Edits to a nanobody designed against a PadR family regulator

The target is a PadR family transcriptional regulator from Actinomycetota, or possibly one domain of it.

Target sequence: MNERTAQIRKGVVELAVLGLLVGGERYGSEIVDELGGQPALALTAGTVYPLLARLLKAEMISSTWRESPVGPPRKYYELTPRAATPTRRCIRPG

Starting nanobody, numbered sequentially along the chain: QVQLVESGGGLVQAGGSLRLSCVVSGSTDALGVAGWYRQAPGKQRELVAAIDPIGDARYVDSVKGRFTISKDNAKKTVYLQMNSLKPEDTADYFCNLGIDDYGDGHVWGQGTQVTVSS

A model of the two together, with the target as the first chain:
């Protein structure tokens, strides 16, 4: 895969994650499952979590620990107000 | 498929330290939150510490500042460093791992006993 194609794919995956979060917060395995069900993206946990870490560092998303009635606490992710504002969408790859 | 094996428990005097290890076999990309739980005789199992796949950690108030959860992705191992141990920390300690599904998939280890003598 050449560098240009990899950068375009990164941008598409990033936009897909951000787009999913427009509809509300999600925990990590939900994001993997919902995007993994889209064959064109072929996302796995190994791809999604490094992306979430990058988005957290860029302050495009934030996270919150929440108790789970069925097991360990879950880490939920949501758009920050900066990322949710229509006139300030982040479209940069990486 | 995913299996957890705890080690590092034992008998220690109050004020001492132990490091628990939880070795994960199986998929590393399916990992969610890893946690350490403990259960003292006659009590319910309680969360002690959790670490998410990105490395962010949380602790129950009674162990903050004394215990540190960490992980080594290369070794597929989750650790609990326990310092300044107290008799009330005596319990069976269990590692738990959320696997990558909607909260139904998690795996428990068989536990390792920690006994803190006064």
């Amino acid at each position: 895969m050449n560098e240009r194609t990899a950068q375009i794919r990164k941008g598409v995956v990033e936009l897909a994650v951000l787009g999913l979060l427009v509809g509300g917060e999600r925990y990590g395995s939900e994001i993997v499952d919902e995007l993994g069900g889209q064959p064109a993206l072929a996302l796995t946990a190994g791809t999604v979590y490094p992306l979430l870490a990058r988005l957290l560092k860029a302050e495009m998303i934030s996270s919150t620990w929440r108790e789970s009635p069925v097991g360990p606490p879950r880490k939920y992710y949501e758009l920050t107000p900066r990322a949710a504002t229509p006139t300030r969408r982040c479209i940069r790859p990486g | 498929q995913v299996q957890l094996v705890e080690s590092g428990g034992g008998l220690v005097q109050a004020g001492g330290s132990l490091r628990l290890s939880c070795v994960v076999s199986g998929s590393t990309d399916a990992l969610g939150v890893a946690g350490w739980y403990r259960q003292a005789p006659g009590k319910q199992r309680e969360l002690v510490a959790a670490i998410d796949p990105i490395g962010d950690a949380r602790y129950v108030d009674s162990v903050k500042g004394r215990f540190t959860i960490s992980k080594d992705n290369a070794k597929k191992t989750v650790y609990l460093q326990m310092n300044s141990l107290k008799p009330e920390d005596t319990a069976d300690y269990f590692c738990n791992l959320g696997i990558d599904d909607y909260g139904d998939g998690h795996v428990w280890g068989q536990g390792t006993q920690v006994t803190v003598s006064s």

All structures and changes in binding described here are computational predictions, not experimental observations.

Trial 1. The edit is P53→K in CDR2 of the binder, where the proline rests against Y49 on a target helix. Relative to the starting design, which is the first reference, P53→K is predicted to harm binding. The variant cannot be placed reliably on the target. A long, charged side chain probably makes a poor substitute for a compact ring that both covers the tyrosine and stiffens the loop.

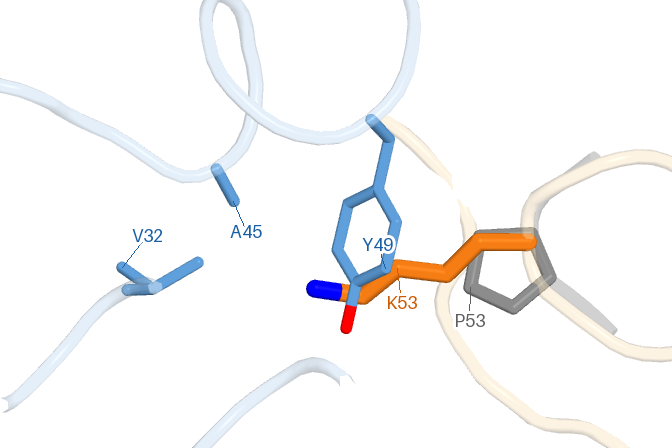
P53→K laid onto the earlier design's pose near target V32, A45 and Y49, with the old side chain gray, the new one orange and target residues blue. Here and below, any dashes link polar atoms that lie close in one sampled model; only those that persist from model to model count as bonds in the text.

Trial 2. G98→E adds a side chain in CDR3, where the glycine only grazes target P72. The G98→E form is predicted to perform better than the reference and replaces it. E98 lies against target S29 and hydrogen-bonds to both its side chain and its backbone, so the carboxylate seems to supply a polar anchor that glycine cannot. In CDR1, D29 gains hydrogen bonds to target T44 and the G46 backbone, and A30 meets target A45.

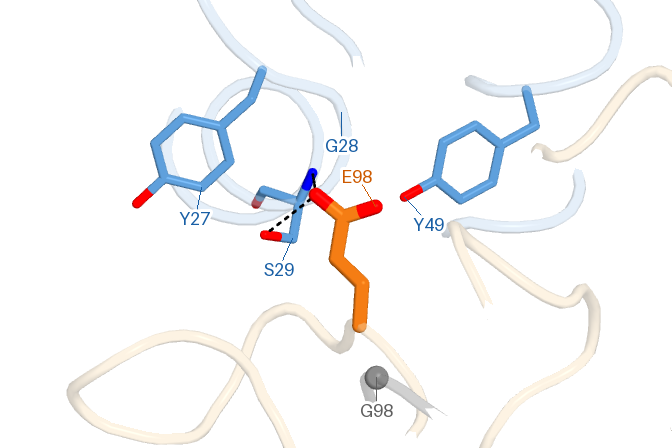
G98→E with target Y27, G28, S29 and Y49.

Trial 3. V33→E puts an acid in CDR1, where the valine leans on W65 in a target strand. Following V33→E, the binder is expected to hold the target less tightly, and the edit is set aside. E33 lies along target R74 and hydrogen-bonds to the K75 backbone, but binder D29 and A30 lose their contacts with target T44, A45 and G46. In this background, the new bond apparently costs more than it returns.

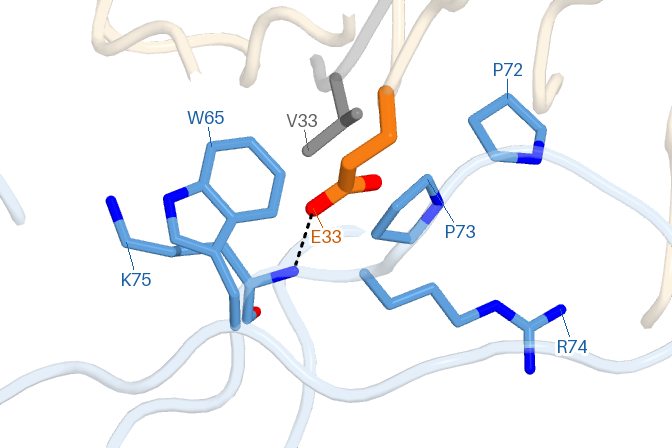
V33→E with target W65, P72, P73, R74 and K75.

Trial 4. I54→L in CDR2 is combined with D100→P and D104→G in CDR3. Beforehand, I54 touches target A53, D100 sits against target V32 and D33, and the D104 backbone hydrogen-bonds to target R74. The resulting binder is predicted to be tighter than the reference, and all three edits are carried forward. L54 extends to target L56, P100 retains the V32 contact, G104 keeps the backbone bond, and binder G103 gains one to target Y27. Better nonpolar contact and removal of an acid beside target D33 may both help, but no edit can be credited alone.

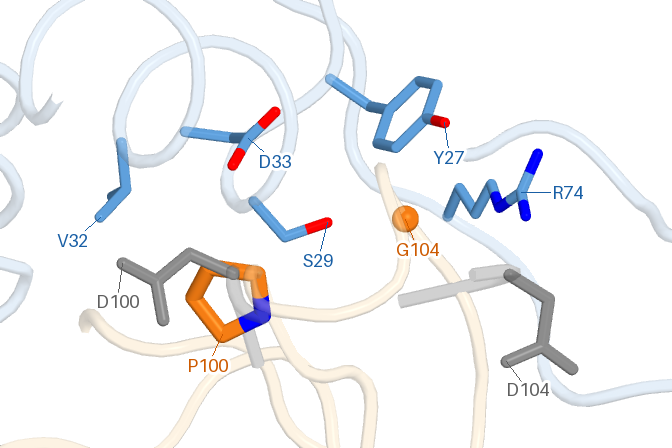
D100→P and D104→G with target Y27, S29, V32, D33 and R74.

Trial 5. The edits are V33→I, L54→I and D56→H. V33 contacts target W65 and L54 contacts target A53 and L56, while D56, in CDR2, hydrogen-bonds to target W65 and forms a salt bridge with K75. Carrying these edits, the binder is predicted to attach less firmly, so the reference stands. I33 stays on W65, I54 exchanges target L56 for L52, and H56 only brushes its former partners. The lost salt bridge is a plausible cause, though the edits are not separated.

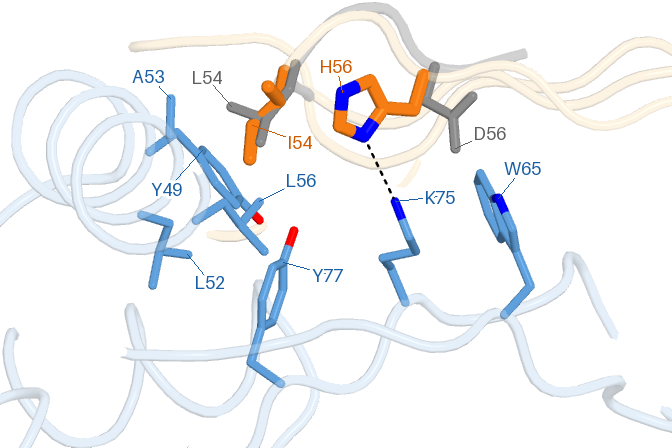
L54→I and D56→H with target L52, A53, L56, W65 and K75.

Trial 6. E98→W exchanges the CDR3 glutamate that hydrogen-bonds to target S29 for a large aromatic residue. In brief, the prediction is much worse, and E98 is kept. No dependable bound arrangement emerges. Tryptophan cannot accept hydrogen bonds as a carboxylate does, and it may also be too bulky for the site.

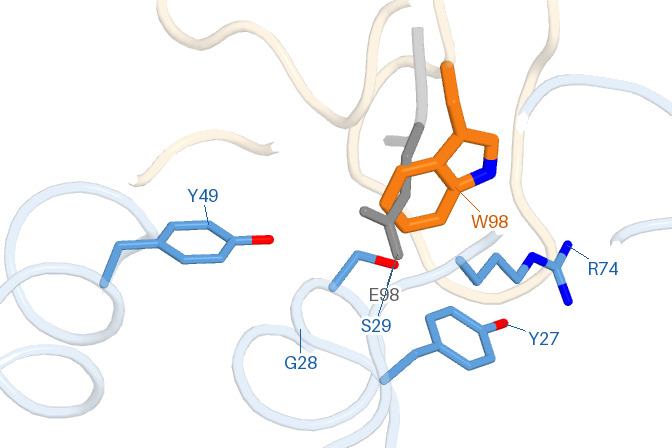
E98→W with target Y27, G28, S29, Y49 and R74.

Trial 7. R58→K alters a CDR2 arginine that lies against target W65 and forms a salt bridge with E67. For predicted binding, R58→K is inconsequential, and the reference is unchanged. K58 preserves both interactions and also touches target P73. Lysine offers the same charge on a similar aliphatic stem, which probably makes the two interchangeable here.

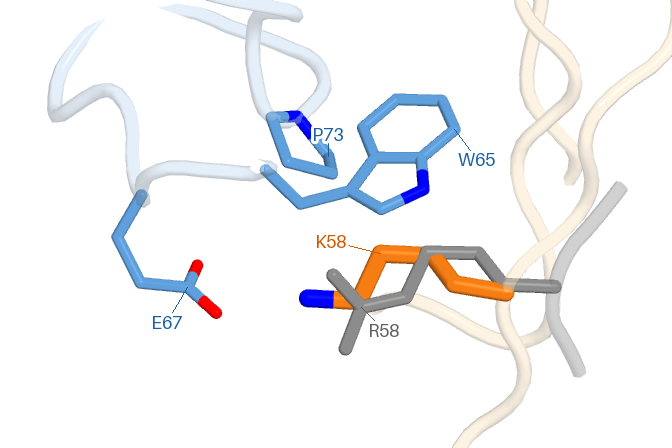
R58→K with target W65, E67 and P73.

Trial 8. R58→L removes the charge from the same residue, the partner of target W65 and E67. The R58→L form performs on a par with the reference in the prediction and is not adopted. L58 contacts target W65 and P73 without a salt bridge. In CDR3, backbone hydrogen bonds to target Y27 and R74 disappear, while P100 gains target A45 and Y49. Together with trial 7, this suggests that covering W65 matters more at position 58 than pairing with E67.

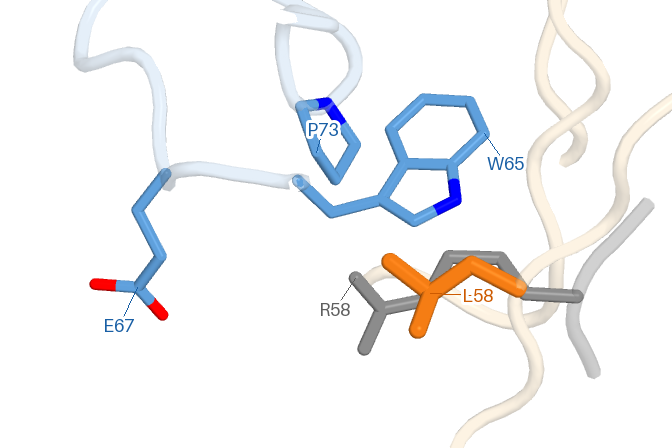
R58→L with target W65, E67 and P73.

Trial 9. G32→N changes a CDR1 glycine in marginal contact with target Y49. Following G32→N, the binder is expected to bind far less tightly, and the glycine stays. N32 finds no lasting partner, and binder D29 and A30 lose their hold on target T44, A45 and G46. The loop may need the small size or backbone freedom of glycine to position these neighbors.

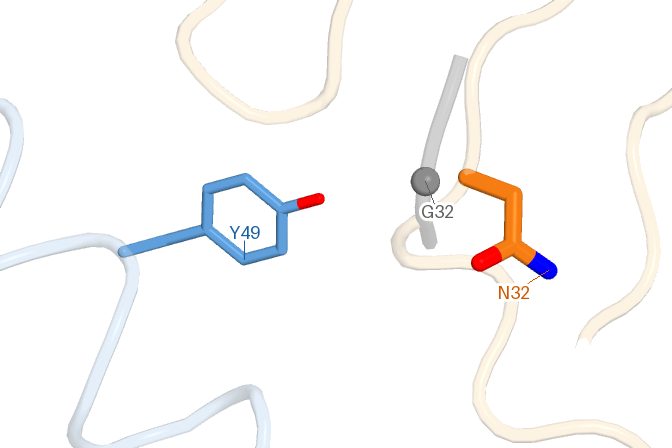
G32→N with target Y49.

Trial 10. V33→W enlarges the CDR1 residue that touches target W65. The result is predicted to be a far looser binder than the reference and is discarded. Its position on the target is too uncertain to assign contacts. An aromatic neighbor for W65 is reasonable in principle, but there is probably too little room for an indole ring.

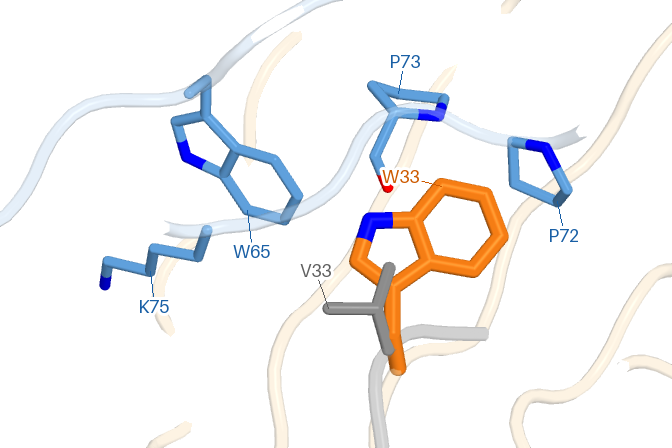
V33→W with target W65, P72, P73 and K75.

Trial 11. D29→N, D52→L and N96→L span the three CDRs. D29 hydrogen-bonds to target T44 and the backbone of A45 and G46, D52 contacts target W65 and forms a salt bridge with K75, and N96 touches target P72. With these edits, the binder is predicted to attach far less firmly, and none is retained. The complex has no trustworthy geometry. Removing two acids that have polar partners is a likely cause, but the individual effects are unknown.

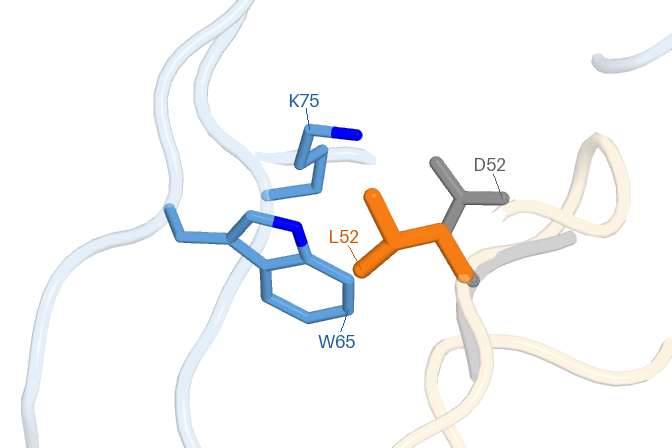
D52→L laid onto the earlier design's pose beside target W65 and K75.

Trial 12. E98→T puts a short, neutral, polar residue in place of the glutamate bonded to target S29. Summed up, the computed outcome is much worse, and the reference stands. T98 scarcely reaches S29. Binder G103 and G104 also lose their backbone bonds to the target, although that happens without penalty in trial 8. The length and carboxylate of glutamate therefore seem to be what position 98 needs.

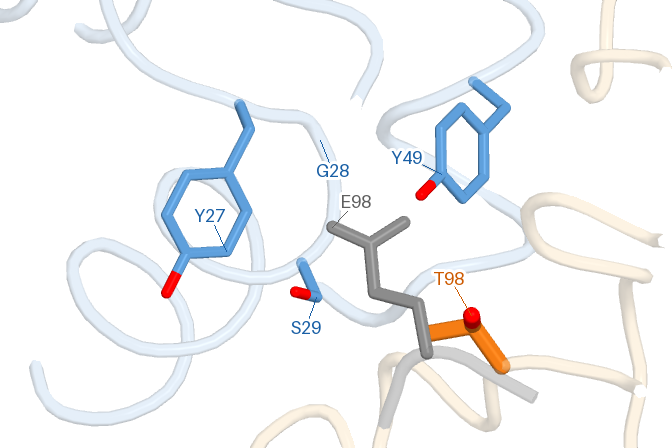
E98→T with target Y27, G28, S29 and Y49.

Trial 13. The edits are A30→I in CDR1 and E98→P and Y102→R in CDR3. A30 touches target A45, E98 bonds to target S29, and Y102 has no consistent partner. For binding to the target, the combination is predicted to be harmful, and it is dropped. None of the new residues keeps a stable contact, and binder D29 loses its bonds to target T44 and G46. Loss of the glutamate would fit trials 6 and 12, though the other edits may contribute.

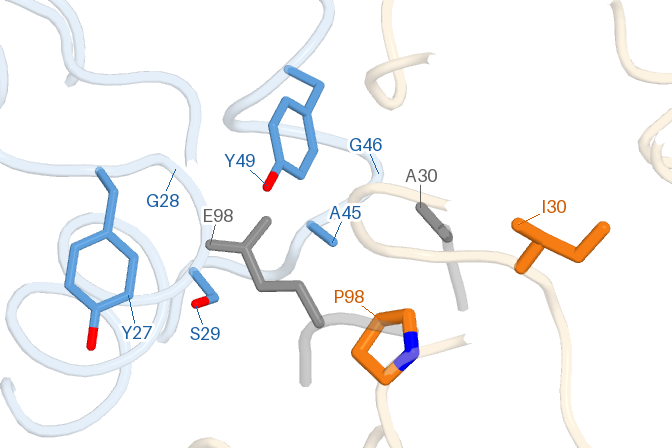
E98→P and A30→I with target Y27, S29, A45, G46 and Y49.

Trial 14. V33→E is applied to a reference that, unlike that of trial 3, carries L54, P100 and G104; the valine still contacts target W65. This V33→E form is predicted to outperform the reference and takes its place. E33 again lies along target R74 and bonds to the K75 backbone, but now binder D29 and A30 stay engaged, and A30 adds target Y49. Binder E98 gives up its bond to the target S29 backbone and gains a salt bridge with R74. The edits of trial 4 apparently let the interface accommodate E33 without detaching the rest of CDR1.

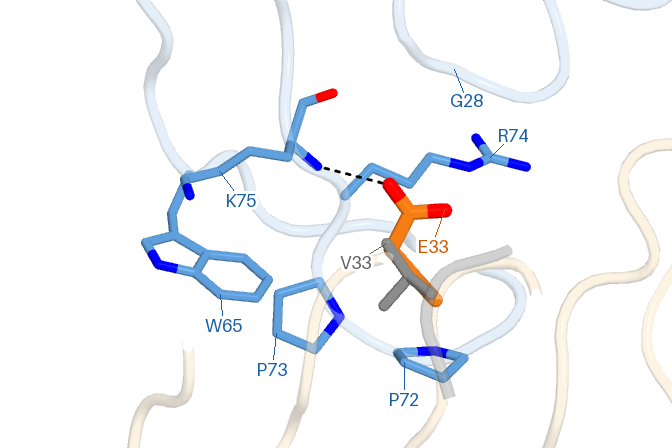
V33→E with target G28, W65, P72, P73, R74 and K75.

Trial 15. A34→M lengthens a CDR1 residue that lightly touches P72 in a target loop. After A34→M, the binder is expected to bind less tightly, and alanine is kept. M34 makes no better contact with P72, and binder A30 loses target Y49. The extra bulk may shift CDR1 without adding useful surface.

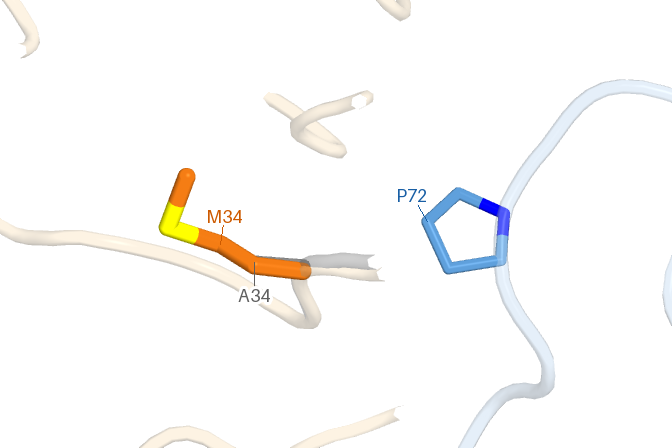
A34→M with target P72.

Trial 16. D52→N neutralizes the CDR2 aspartate that sits against target W65 and forms a salt bridge with K75. The variant is modelled as a far looser binder than the reference and is not kept. N52 only skims target W65, K75 and Y77, while binder A30 and P100 both lose target Y49. Because asparagine is nearly the same size as aspartate, the result points to the negative charge as the important feature.

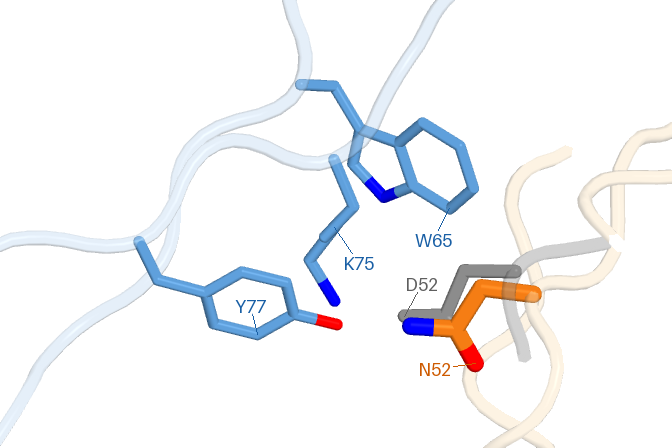
D52→N with target W65, K75 and Y77.

Trial 17. E33→F, D56→E and G103→L are made together. E33 engages target R74 and the K75 backbone, D56 forms a salt bridge with K75, and G103 in CDR3 grazes target D33. Carrying these edits, the binder is predicted to attach much less firmly, so the reference is unchanged. No credible binding mode is found. An aromatic ring at binder position 33 recalls trial 10, but the other two edits also add bulk and could share responsibility.

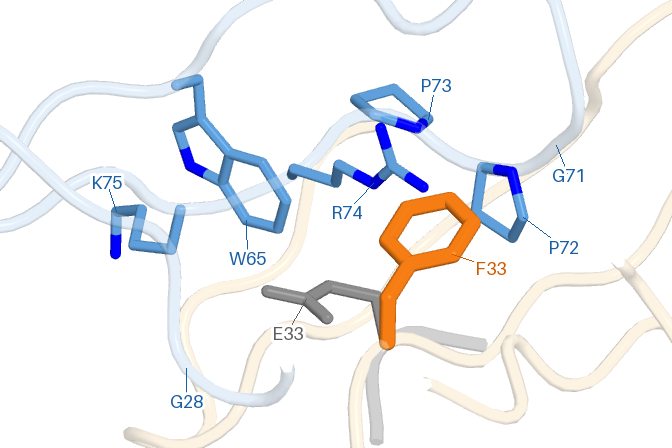
E33→F laid onto the earlier design's pose near target W65, P72, P73, R74 and K75.

Trial 18. G32→N is made in the background containing E33, where the glycine still has only slight contact with target Y49. In short, the prediction is much worse, and G32 remains. N32 now touches target S29 and hydrogen-bonds to Y49. However, binder E33 leaves the target K75 backbone for G28 and S29, and binder A30 loses target A45 and Y49. As in trial 9, asparagine seems to disturb CDR1, and the new hydrogen bonds do not compensate.

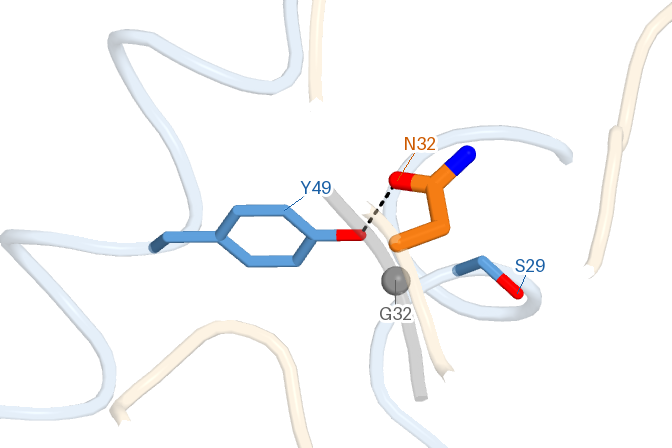
G32→N with target S29 and Y49.

Trial 19. The edits are D29→L, A50→R and P100→R. D29 hydrogen-bonds to target T44 and the G46 backbone, A50 in CDR2 lies against target W65 and P73, and P100 contacts target S29, A45 and Y49. The set is predicted to be very harmful to binding and is rejected. The variant has no well-defined placement. Leucine cannot make the aspartate's side-chain bonds, and the arginines may crowd their sites or repel target R74 and K75, but these causes cannot be distinguished.

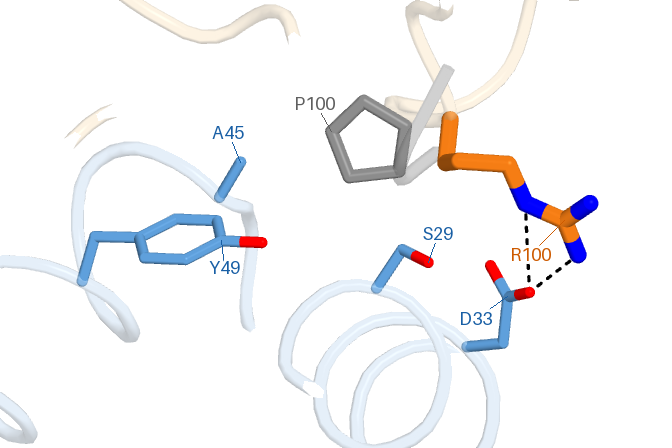
P100→R with target S29, D33, A45 and Y49.

The best design overall is that of trial 14, which carries V33→E, I54→L, G98→E, D100→P and D104→G. It is predicted to bind far better than the starting design, with moderate confidence in the modelled interface.

Final sequence: QVQLVESGGGLVQAGGSLRLSCVVSGSTDALGEAGWYRQAPGKQRELVAAIDPLGDARYVDSVKGRFTISKDNAKKTVYLQMNSLKPEDTADYFCNLEIPDYGGGHVWGQGTQVTVSS

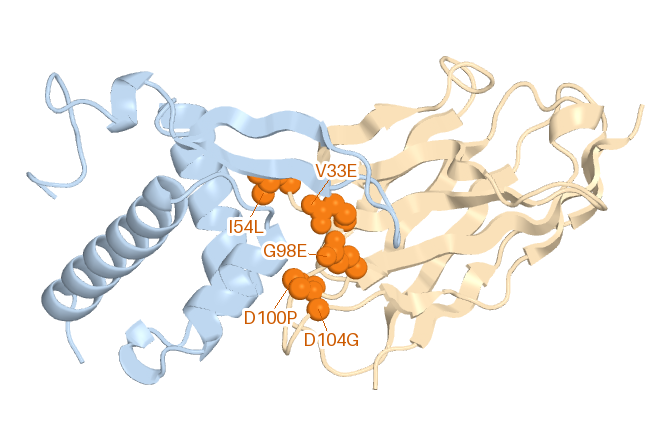
The final complex, with the target pale blue, the binder pale orange and the side chains that differ from the start as orange spheres.

The predictions favor acidic binder residues facing target R74, K75 and S29. Single edits give the clearest support to aspartate at binder position 52, paired with K75, and glutamate at 98, which reaches S29 and R74. Glutamate at 33 is favored only with L54, P100 and G104 present. Binder D56, on target K75, and D29, on target T44 and G46, also appear useful, although neither is tested alone.

Around these polar anchors, the predictions favor compact nonpolar side chains. Binder A30, P53, L54 and P100 surround target Y49, with L54 extending to L52 and A53, and binder A50 lies on target W65 and P73. Binder position 58 is tolerant, accepting arginine, lysine or leucine against target W65. The changes to avoid are neutralizing binder position 52, replacing the glutamate at 98, putting lysine at 53 or an aromatic ring at 33, and enlarging G32 or A34.